# Side-chain substitutions in a minibinder against inorganic diphosphatase

The starting design is a 93-residue minibinder that rests its first and fourth helices against inorganic diphosphatase, the enzyme that hydrolyses pyrophosphate. All structures and binding effects here come from computation, not from experiment.

Target sequence: MQEFTDAKTFLGKMVHIKIDRPKGSSHPKSPDLIYKVNYGYVPDVKAPDGDELDAYLLGVDKPVEEFVGVCIAVIHRTNDNDDKLIIVPEGKEYSDEEIRELTYFQEQYFKSEIIRK

Starting binder: QSQQQRRARERRRELARRLVGLVRDILRDARAAGDREAIAKAEEYLREYERAAREGTPLGPMTPEQEEFFAKNAKRSYKELVKILFAQMEALQ

The predicted pose of the binder on its target:
Amino acid sequence: MQEFTDAKTFLGKMVHIKIDRPKGSSHPKSPDLIYKVNYGYVPDVKAPDGDELDAYLLGVDKPVEEFVGVCIAVIHRTNDNDDKLIIVPEGKEYSDEEIRELTYFQEQYFKSEIIRK
Amino acid sequence: QSQQQRRARERRRELARRLVGLVRDILRDARAAGDREAIAKAEEYLREYERAAREGTPLGPMTPEQEEFFAKNAKRSYKELVKILFAQMEALQ
């Protein structure tokens, strides 16, 4: 049995996430990395690197500390096999292009595919 | 030599300084935990990254050993920054 959860299993589900990089904050070790959206992780779910699975929260304009939303997509980075969930408020829809625009601040450095249910 | 080469060297220095800061945090935590293997690896990488920060010399792509080191010893949000820093260094070459 695998020790890690596949990110694709979250597609279409309500997911609780915690935010450790609120919208508008900068990374403490890289001041020019500004989080254009709330960014965080799924508590108690291990990714291949041994830590919690990362998540972007779209559609919430205020910085928040946690959220429960729908996973509408997974960003699958193809050159390091790293996955990020795309979480949105229930009922919100985002195109692939909109997801790319909102996550560009961090994803610009990687090659990836967007996976849908 | 050229102005473009001078800008690239300065950017490599800055990126390496950020890696130094990350590894210093890891080394501090490893010493507090008495983790001798993590200490030894952190000291080895710190020497390499401090040289790059002084001289602006290129760092190669992150090796599997370096990936494992950061995976085991860095805070979650530092792991993403490490990947970004190495991606930015690769783009300069």
């Amino acid at each position: 049995m695998q020790e890690f959860t596949d990110a694709k299993t979250f597609l279409g589900k309500m997911v609780h996430i915690k935010i450790d990089r609120p919208k508008g904050s900068s990374h403490p070790k890289s001041p020019d990395l500004i989080y254009k959206v709330n960014y965080g992780y799924v508590p108690d779910v291990k990714a291949p690197d041994g830590d919690e699975l990362d998540a972007y929260l779209l559609g919430v304009d205020k910085p928040v500390e946690e959220f429960v939303g729908v996973c509408i997509a997974v960003i699958h980075r193809t050159n390091d096999n790293d996955d990020k969930l795309i979480i949105v408020p229930e009922g919100k829809e985002y195109s692939d292009e909109e997801i790319r625009e909102l996550t560009y601040f961090q994803e610009q450095y990687f090659k990836s595919e967007i996976i849908r249910k | 030599q050229s102005q473009q080469q001078r800008r690239a060297r300065e950017r490599r220095r800055e990126l390496a300084r950020r890696l130094v800061g990350l590894v210093r945090d890891i080394l501090r935590d490893a010493r507090a935990a008495g983790d001798r293997e993590a200490i030894a690896k952190a000291e080895e990488y710190l020497r390499e990254y401090e040289r790059a920060a002084r001289e602006g010399t290129p760092l190669g792509p992150m090796t599997p050993e370096q990936e494992e080191f950061f995976a085991k010893n860095a805070k979650r949000s530092y792991k993403e920054l490490v990947k970004i820093l190495f991606a930015q260094m690769e783009a300069l070459q």

Binder helix 1 meets the target loop carrying K29, S30 and D32. Helix 4 runs from the target's acidic D20, D51 and D54, past its basic R77 and K84, to its aromatic Y109 and F110. Each candidate makes substitutions in the parent, the best binder so far, and is compared with it.

## Candidate 1

Is R18S+R76Q harmful or helpful? Very harmful, the prediction says. In the parent, R18 on helix 1 bonds with target S30 and D32, while R76 on helix 4 pairs with target D20 and D54. With both charges removed, the binder cannot be placed reliably, and either substitution could be responsible.

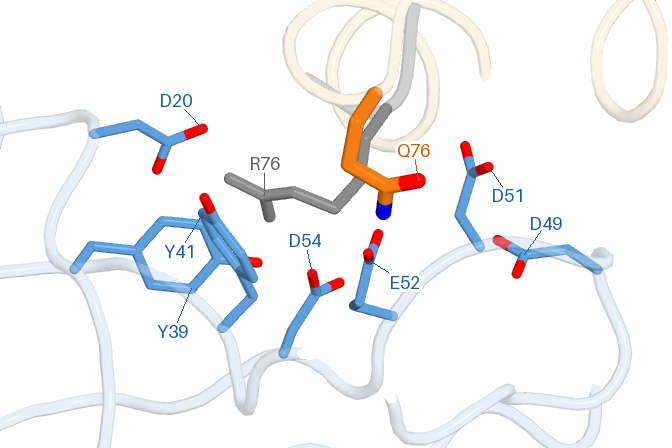
R76Q is overlaid on the parent's pose near target D20, D51 and D54, with the old side chain gray, the new one orange and target residues blue. In every panel, a dashed line is a polar contact in that particular model; a bond that most other predictions lack is treated as absent in the text.

## Candidate 2

Does A74L+Y78E leave binding intact? Yes, and predicted binding improves, making this the parent. Binder loop position 74 goes from grazing target D51 to having no lasting contact. On helix 4, Y78 lies against target H27 and K29, which E78 only brushes. These contacts do not explain the gain.

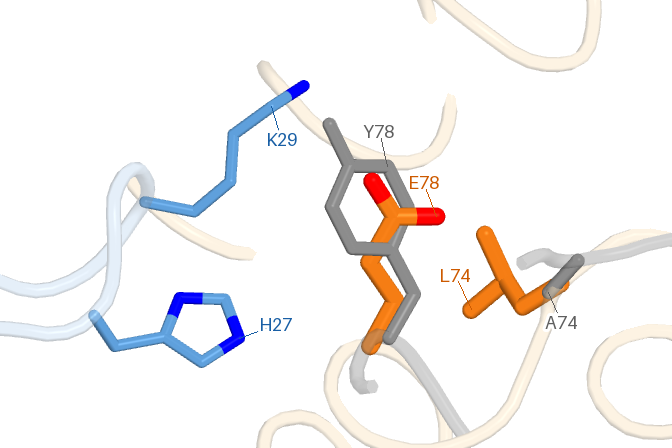
Y78E and A74L are shown with target H27 and K29.

## Candidate 3

Is R76E+E80V a favourable change? No, it is predicted to be strongly unfavourable. Glutamate puts a negative charge where R76 meets target D20 and D54, and valine cannot keep E80's salt bridges from helix 4 to target R77 and K84. No dependable binding arrangement emerges.

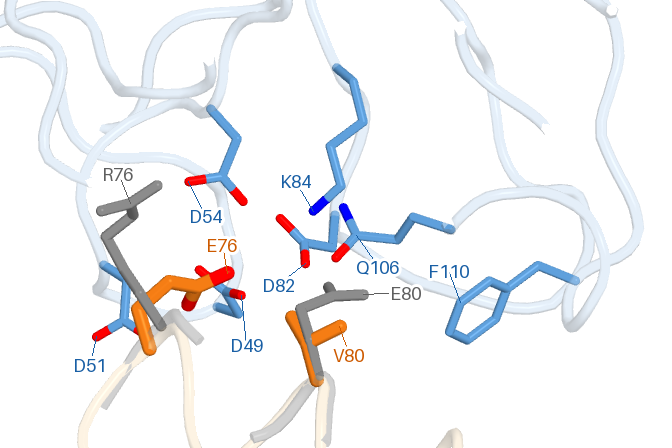
R76E and E80V are overlaid on the parent's pose near target D51, D54 and K84.

## Candidate 4

If the binder carried R18S+E80Y, would it bind more strongly? No, modelled binding would weaken. S18 trades target S30 and D32 for a hydrogen bond to the target's K29 backbone. Y80 hydrogen-bonds to target R77 and E107 and lies against K84 and F110, which probably fails to make up for the lost salt bridges.

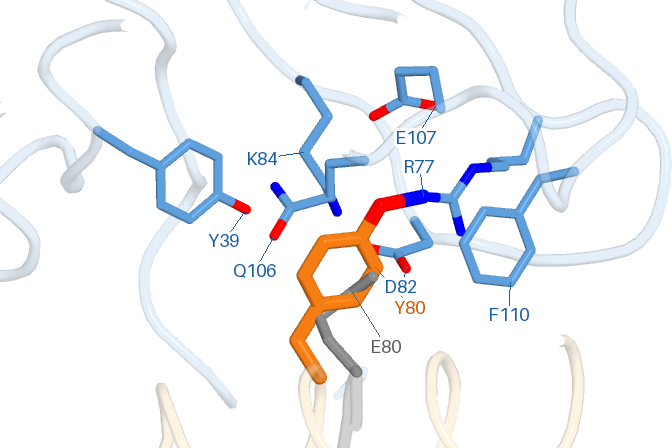
E80Y is shown among target R77, K84, E107 and F110.

## Candidate 5

What is expected of D25E+A87Y relative to the parent? Likely comparable binding, so neither substitution is kept. On helix 1, the longer acid preserves the salt bridge to target K29. On helix 4, tyrosine rests against target Y109, as alanine already does.

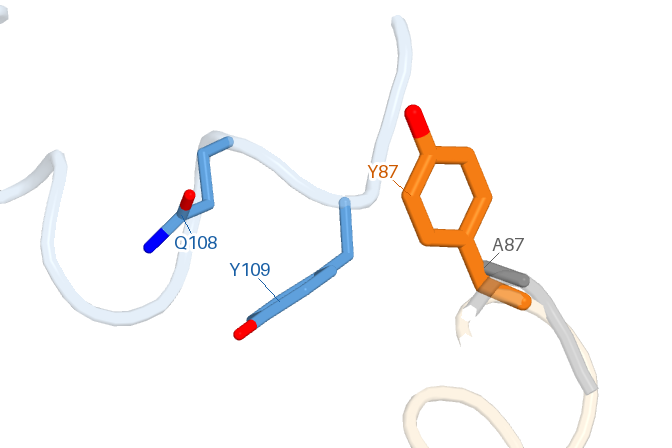
A87Y is shown beside target Q108 and Y109.

## Candidate 6

Is R18Q+R76L predicted to be the better binder? No, far worse, and its placement is uncertain. Glutamine cannot form R18's salt bridge to target D32, and leucine offers only hydrocarbon to target D20 and D54, the acidic partners of R76.

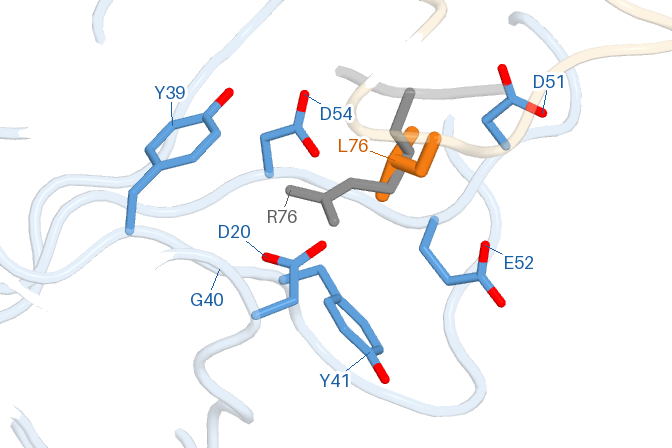
R76L is shown with target D20, Y41 and D54.

## Candidate 7

Is R11W+R76E harmful or helpful? Severely harmful, as modelled. Tryptophan removes the helix 1 charge that pairs with target D32, and glutamate at 76 would presumably be repelled by target D20 and D54. The resulting complex is too uncertain to show new contacts.

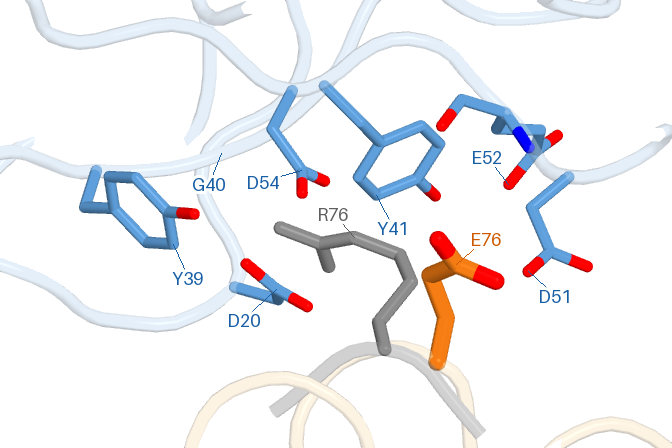
R76E is shown with target D20, D51 and D54.

## Candidate 8

Does L81F+I84T leave binding intact? Yes, predicted binding is essentially untouched, and the parent stays. On helix 4, phenylalanine covers target H27, K29 and S30 as leucine does, while threonine gives up most of I84's packing against target Y109 and F110. Binder S77 and Q88 lose hydrogen bonds, perhaps offset by a new salt bridge from E78 to target R21.

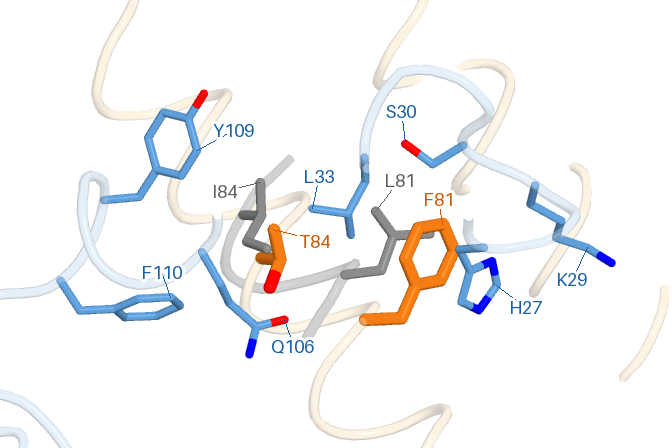
L81F and I84T are shown with target H27, K29, Y109 and F110.

## Candidate 9

Could R76Q+E80I be favourable for binding? No, the computed effect is very unfavourable. Neutral side chains replace both R76, which pairs with target D20 and D54, and E80, which pairs with target R77 and K84. The binder finds no convincing fit.

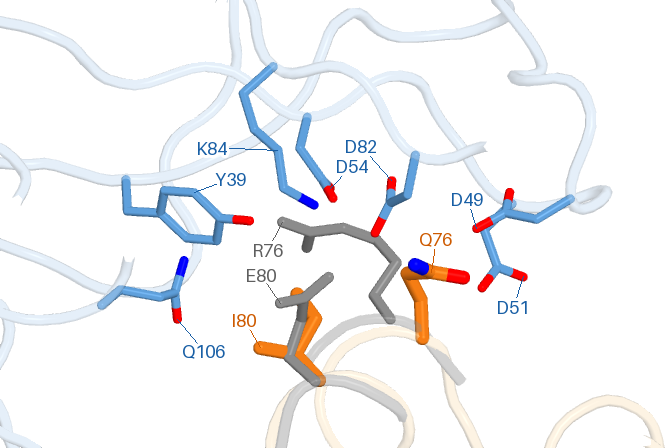
E80I and R76Q are overlaid on the parent's pose near target D51, D54 and K84.

## Candidate 10

If the binder carried R18D+K83I, would binding strengthen? No, it is predicted to stay about the same, so the parent stands. D18 still hydrogen-bonds to target S30, and I83 on helix 4 still touches target F110. The salt bridges to target D32 and D80 disappear, suggesting that they are dispensable here.

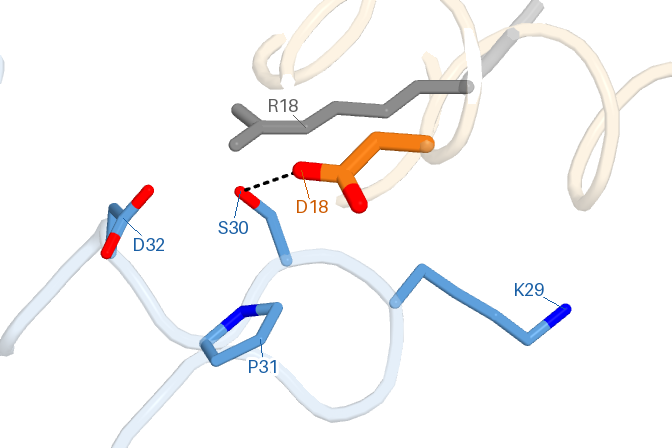
R18D is shown beside target S30, P31 and D32.

## Candidate 11

How is R18S+E80W expected to compare with the parent? Binding is likely much impaired, with no trustworthy placement. Only position 80 differs from candidate 4, so tryptophan fares worse than tyrosine. Neither can form salt bridges with target R77 and K84, and the larger ring may also crowd the site.

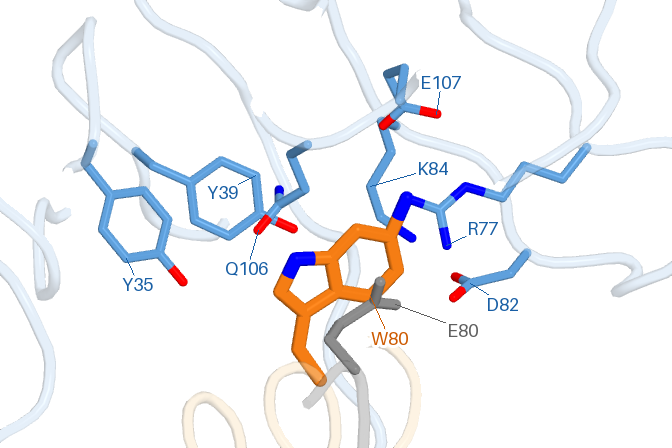
E80W is shown among target Y39, R77 and K84.

## Candidate 12

Is the S77T variant predicted to bind better? Yes, and it becomes the parent. On helix 4, threonine keeps serine's hydrogen bond to target R21 and its backbone hydrogen bond with target H27. It also nestles against target R21 and Y39, so the added methyl group plausibly explains the gain.

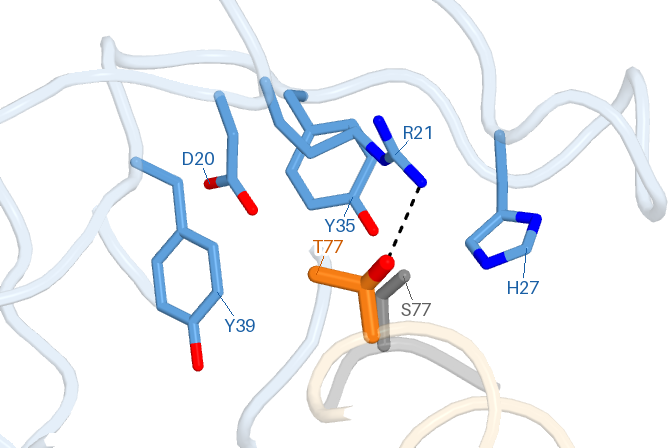
S77T is shown with target R21, H27 and Y39.

## Candidate 13

Is R76I+I84Q harmful or helpful? Very harmful, by prediction, leaving the binder's position unresolved. Isoleucine cannot reproduce R76's bonds to target D20, D54 and the G40 backbone. Glutamine puts a polar group where I84 meets the rings of target Y109 and F110.

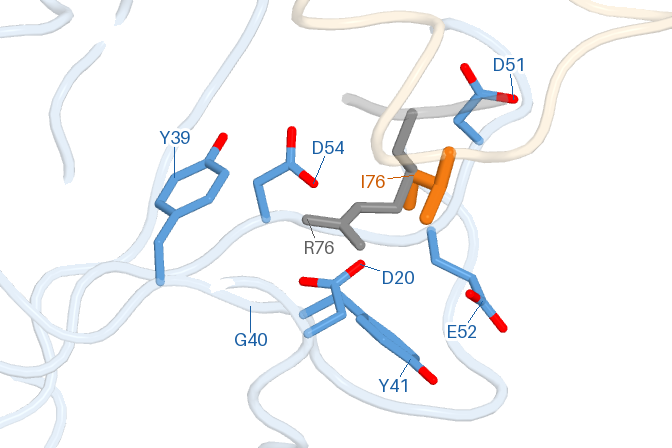
R76I is shown with target D20, G40 and D54.

## Candidate 14

Does D25N+E80R leave binding intact? No, it badly impairs modelled binding. Asparagine removes the charge facing target K29, and arginine brings a long, positive side chain to the position that pairs with target R77 and K84. No credible complex results.

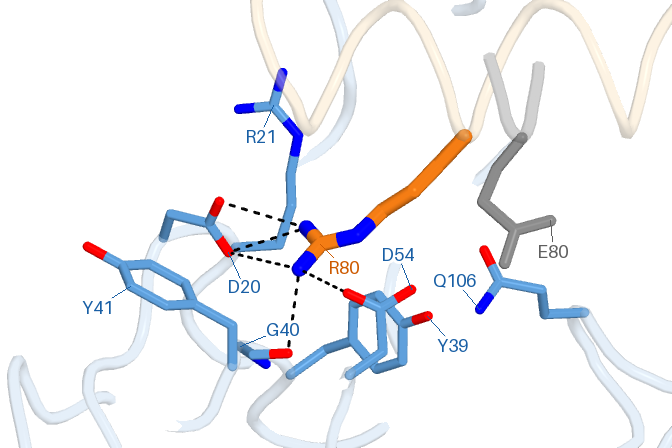
E80R is shown with target R21, Y39 and D54.

## Candidate 15

Is T77D a favourable change? No, it is predicted to be unfavourable. Aspartate gains a salt bridge to target R21 but loses threonine's packing against target R21 and Y39, and binder R76 loses its bond to the target's G40 backbone. A snug fit seems to matter more here than added charge.

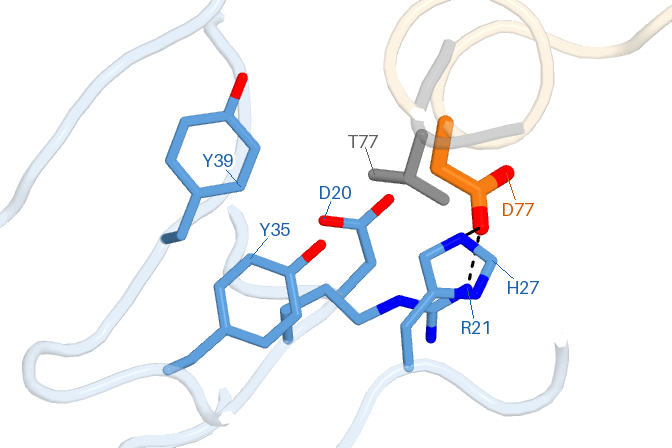
T77D is shown with target D20, R21 and Y39.

## Candidate 16

With K79R+K83M, would binding get stronger? No, computed binding would stay about level, and neither substitution is kept. On helix 4, R79 extends lysine's pairing with target D51 to D49 and D82. M83 retains contact with target F110 but loses the salt bridge to target D80. The effects may cancel, or both may be small.

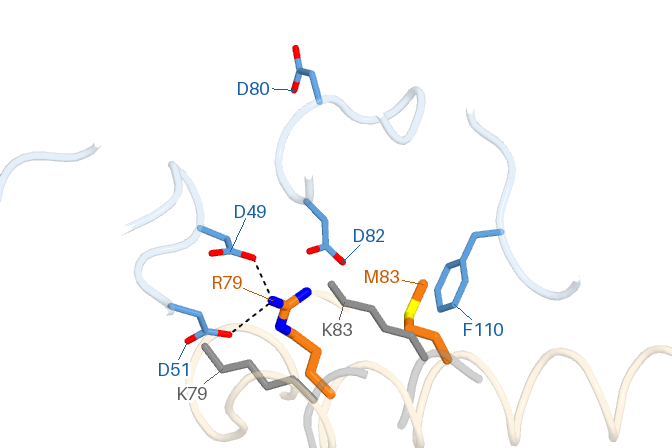
K79R and K83M are shown with target D49, D51, D80, D82 and F110.

## Candidate 17

What is the expected outcome of G21S+E80D? Likely improved binding, and this becomes the parent. On helix 1, serine hydrogen-bonds to target K29, which glycine scarcely reaches. The shorter acid at 80 keeps the salt bridges to target R77 and K84, adding a hydrogen bond to target Y39 and contact with Q106. Either substitution could supply the gain.

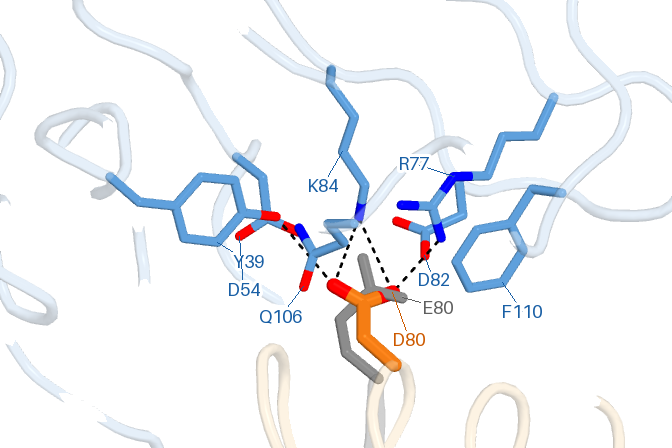
E80D is shown among target Y39, R77, K84 and Q106.

## Candidate 18

Is the A87Y variant predicted to be the better binder? No, it is comparable, so alanine stays. Both side chains touch target Y109, and the larger ring brings no evident benefit. Meanwhile, binder I84 loses contact with target L33, and K79 its bond to the target's D49 backbone.

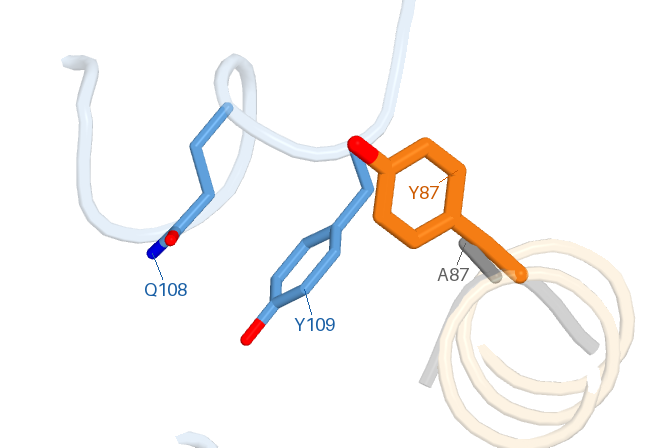
A87Y is shown next to target Q108 and Y109.

## Candidate 19

Is R76D+Q88R harmful or helpful? Highly harmful in the prediction, with no well-defined complex. Aspartate reverses the charge facing target D20 and D54, while arginine replaces the helix 4 glutamine that hydrogen-bonds to target Y109. Earlier candidates make position 76 the likelier cause.

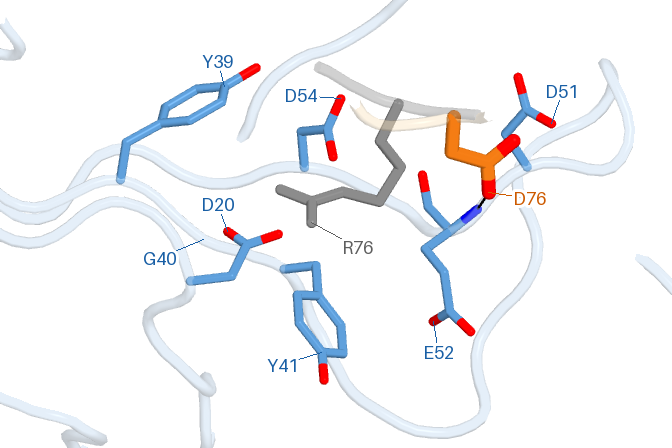
R76D is shown with target D20, Y41 and D54.

## What does this target want from a binder?

The best design overall is candidate 17, which carries G21S+A74L+S77T+Y78E+E80D and is predicted to bind far better than the start.

Final binder: QSQQQRRARERRRELARRLVSLVRDILRDARAAGDREAIAKAEEYLREYERAAREGTPLGPMTPEQEEFFAKNLKRTEKDLVKILFAQMEALQ

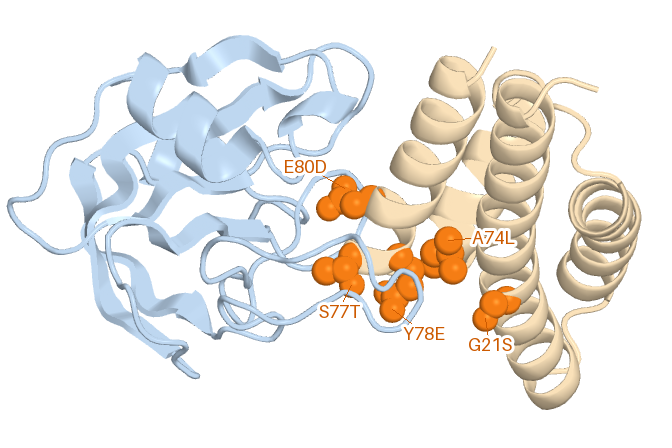
The final complex shows the target in pale blue and the binder in pale orange, with side chains that differ from the start as orange spheres.

The predictions favour matched charges on binder helix 4: arginine at 76 for target D20 and D54, and an acid at 80 for target R77 and K84. Every candidate lacking either fares worse, although each also carries another substitution. Between them, binder position 77 prefers threonine, which combines hydrogen bonding with close packing.

Around this core, binder S21 and D25 hold target K29, L81 lies along the same loop, and I84 and Q88 meet target Y109. Binder L74 and E78 are favoured as a pair, for unclear reasons. Binder positions 18, 25, 79, 81, 83, 84 and 87 each accept some change with little predicted effect.

The predictions argue against replacing binder R76, putting aspartate at 77, or placing a hydrophobic, aromatic or positive side chain at 80.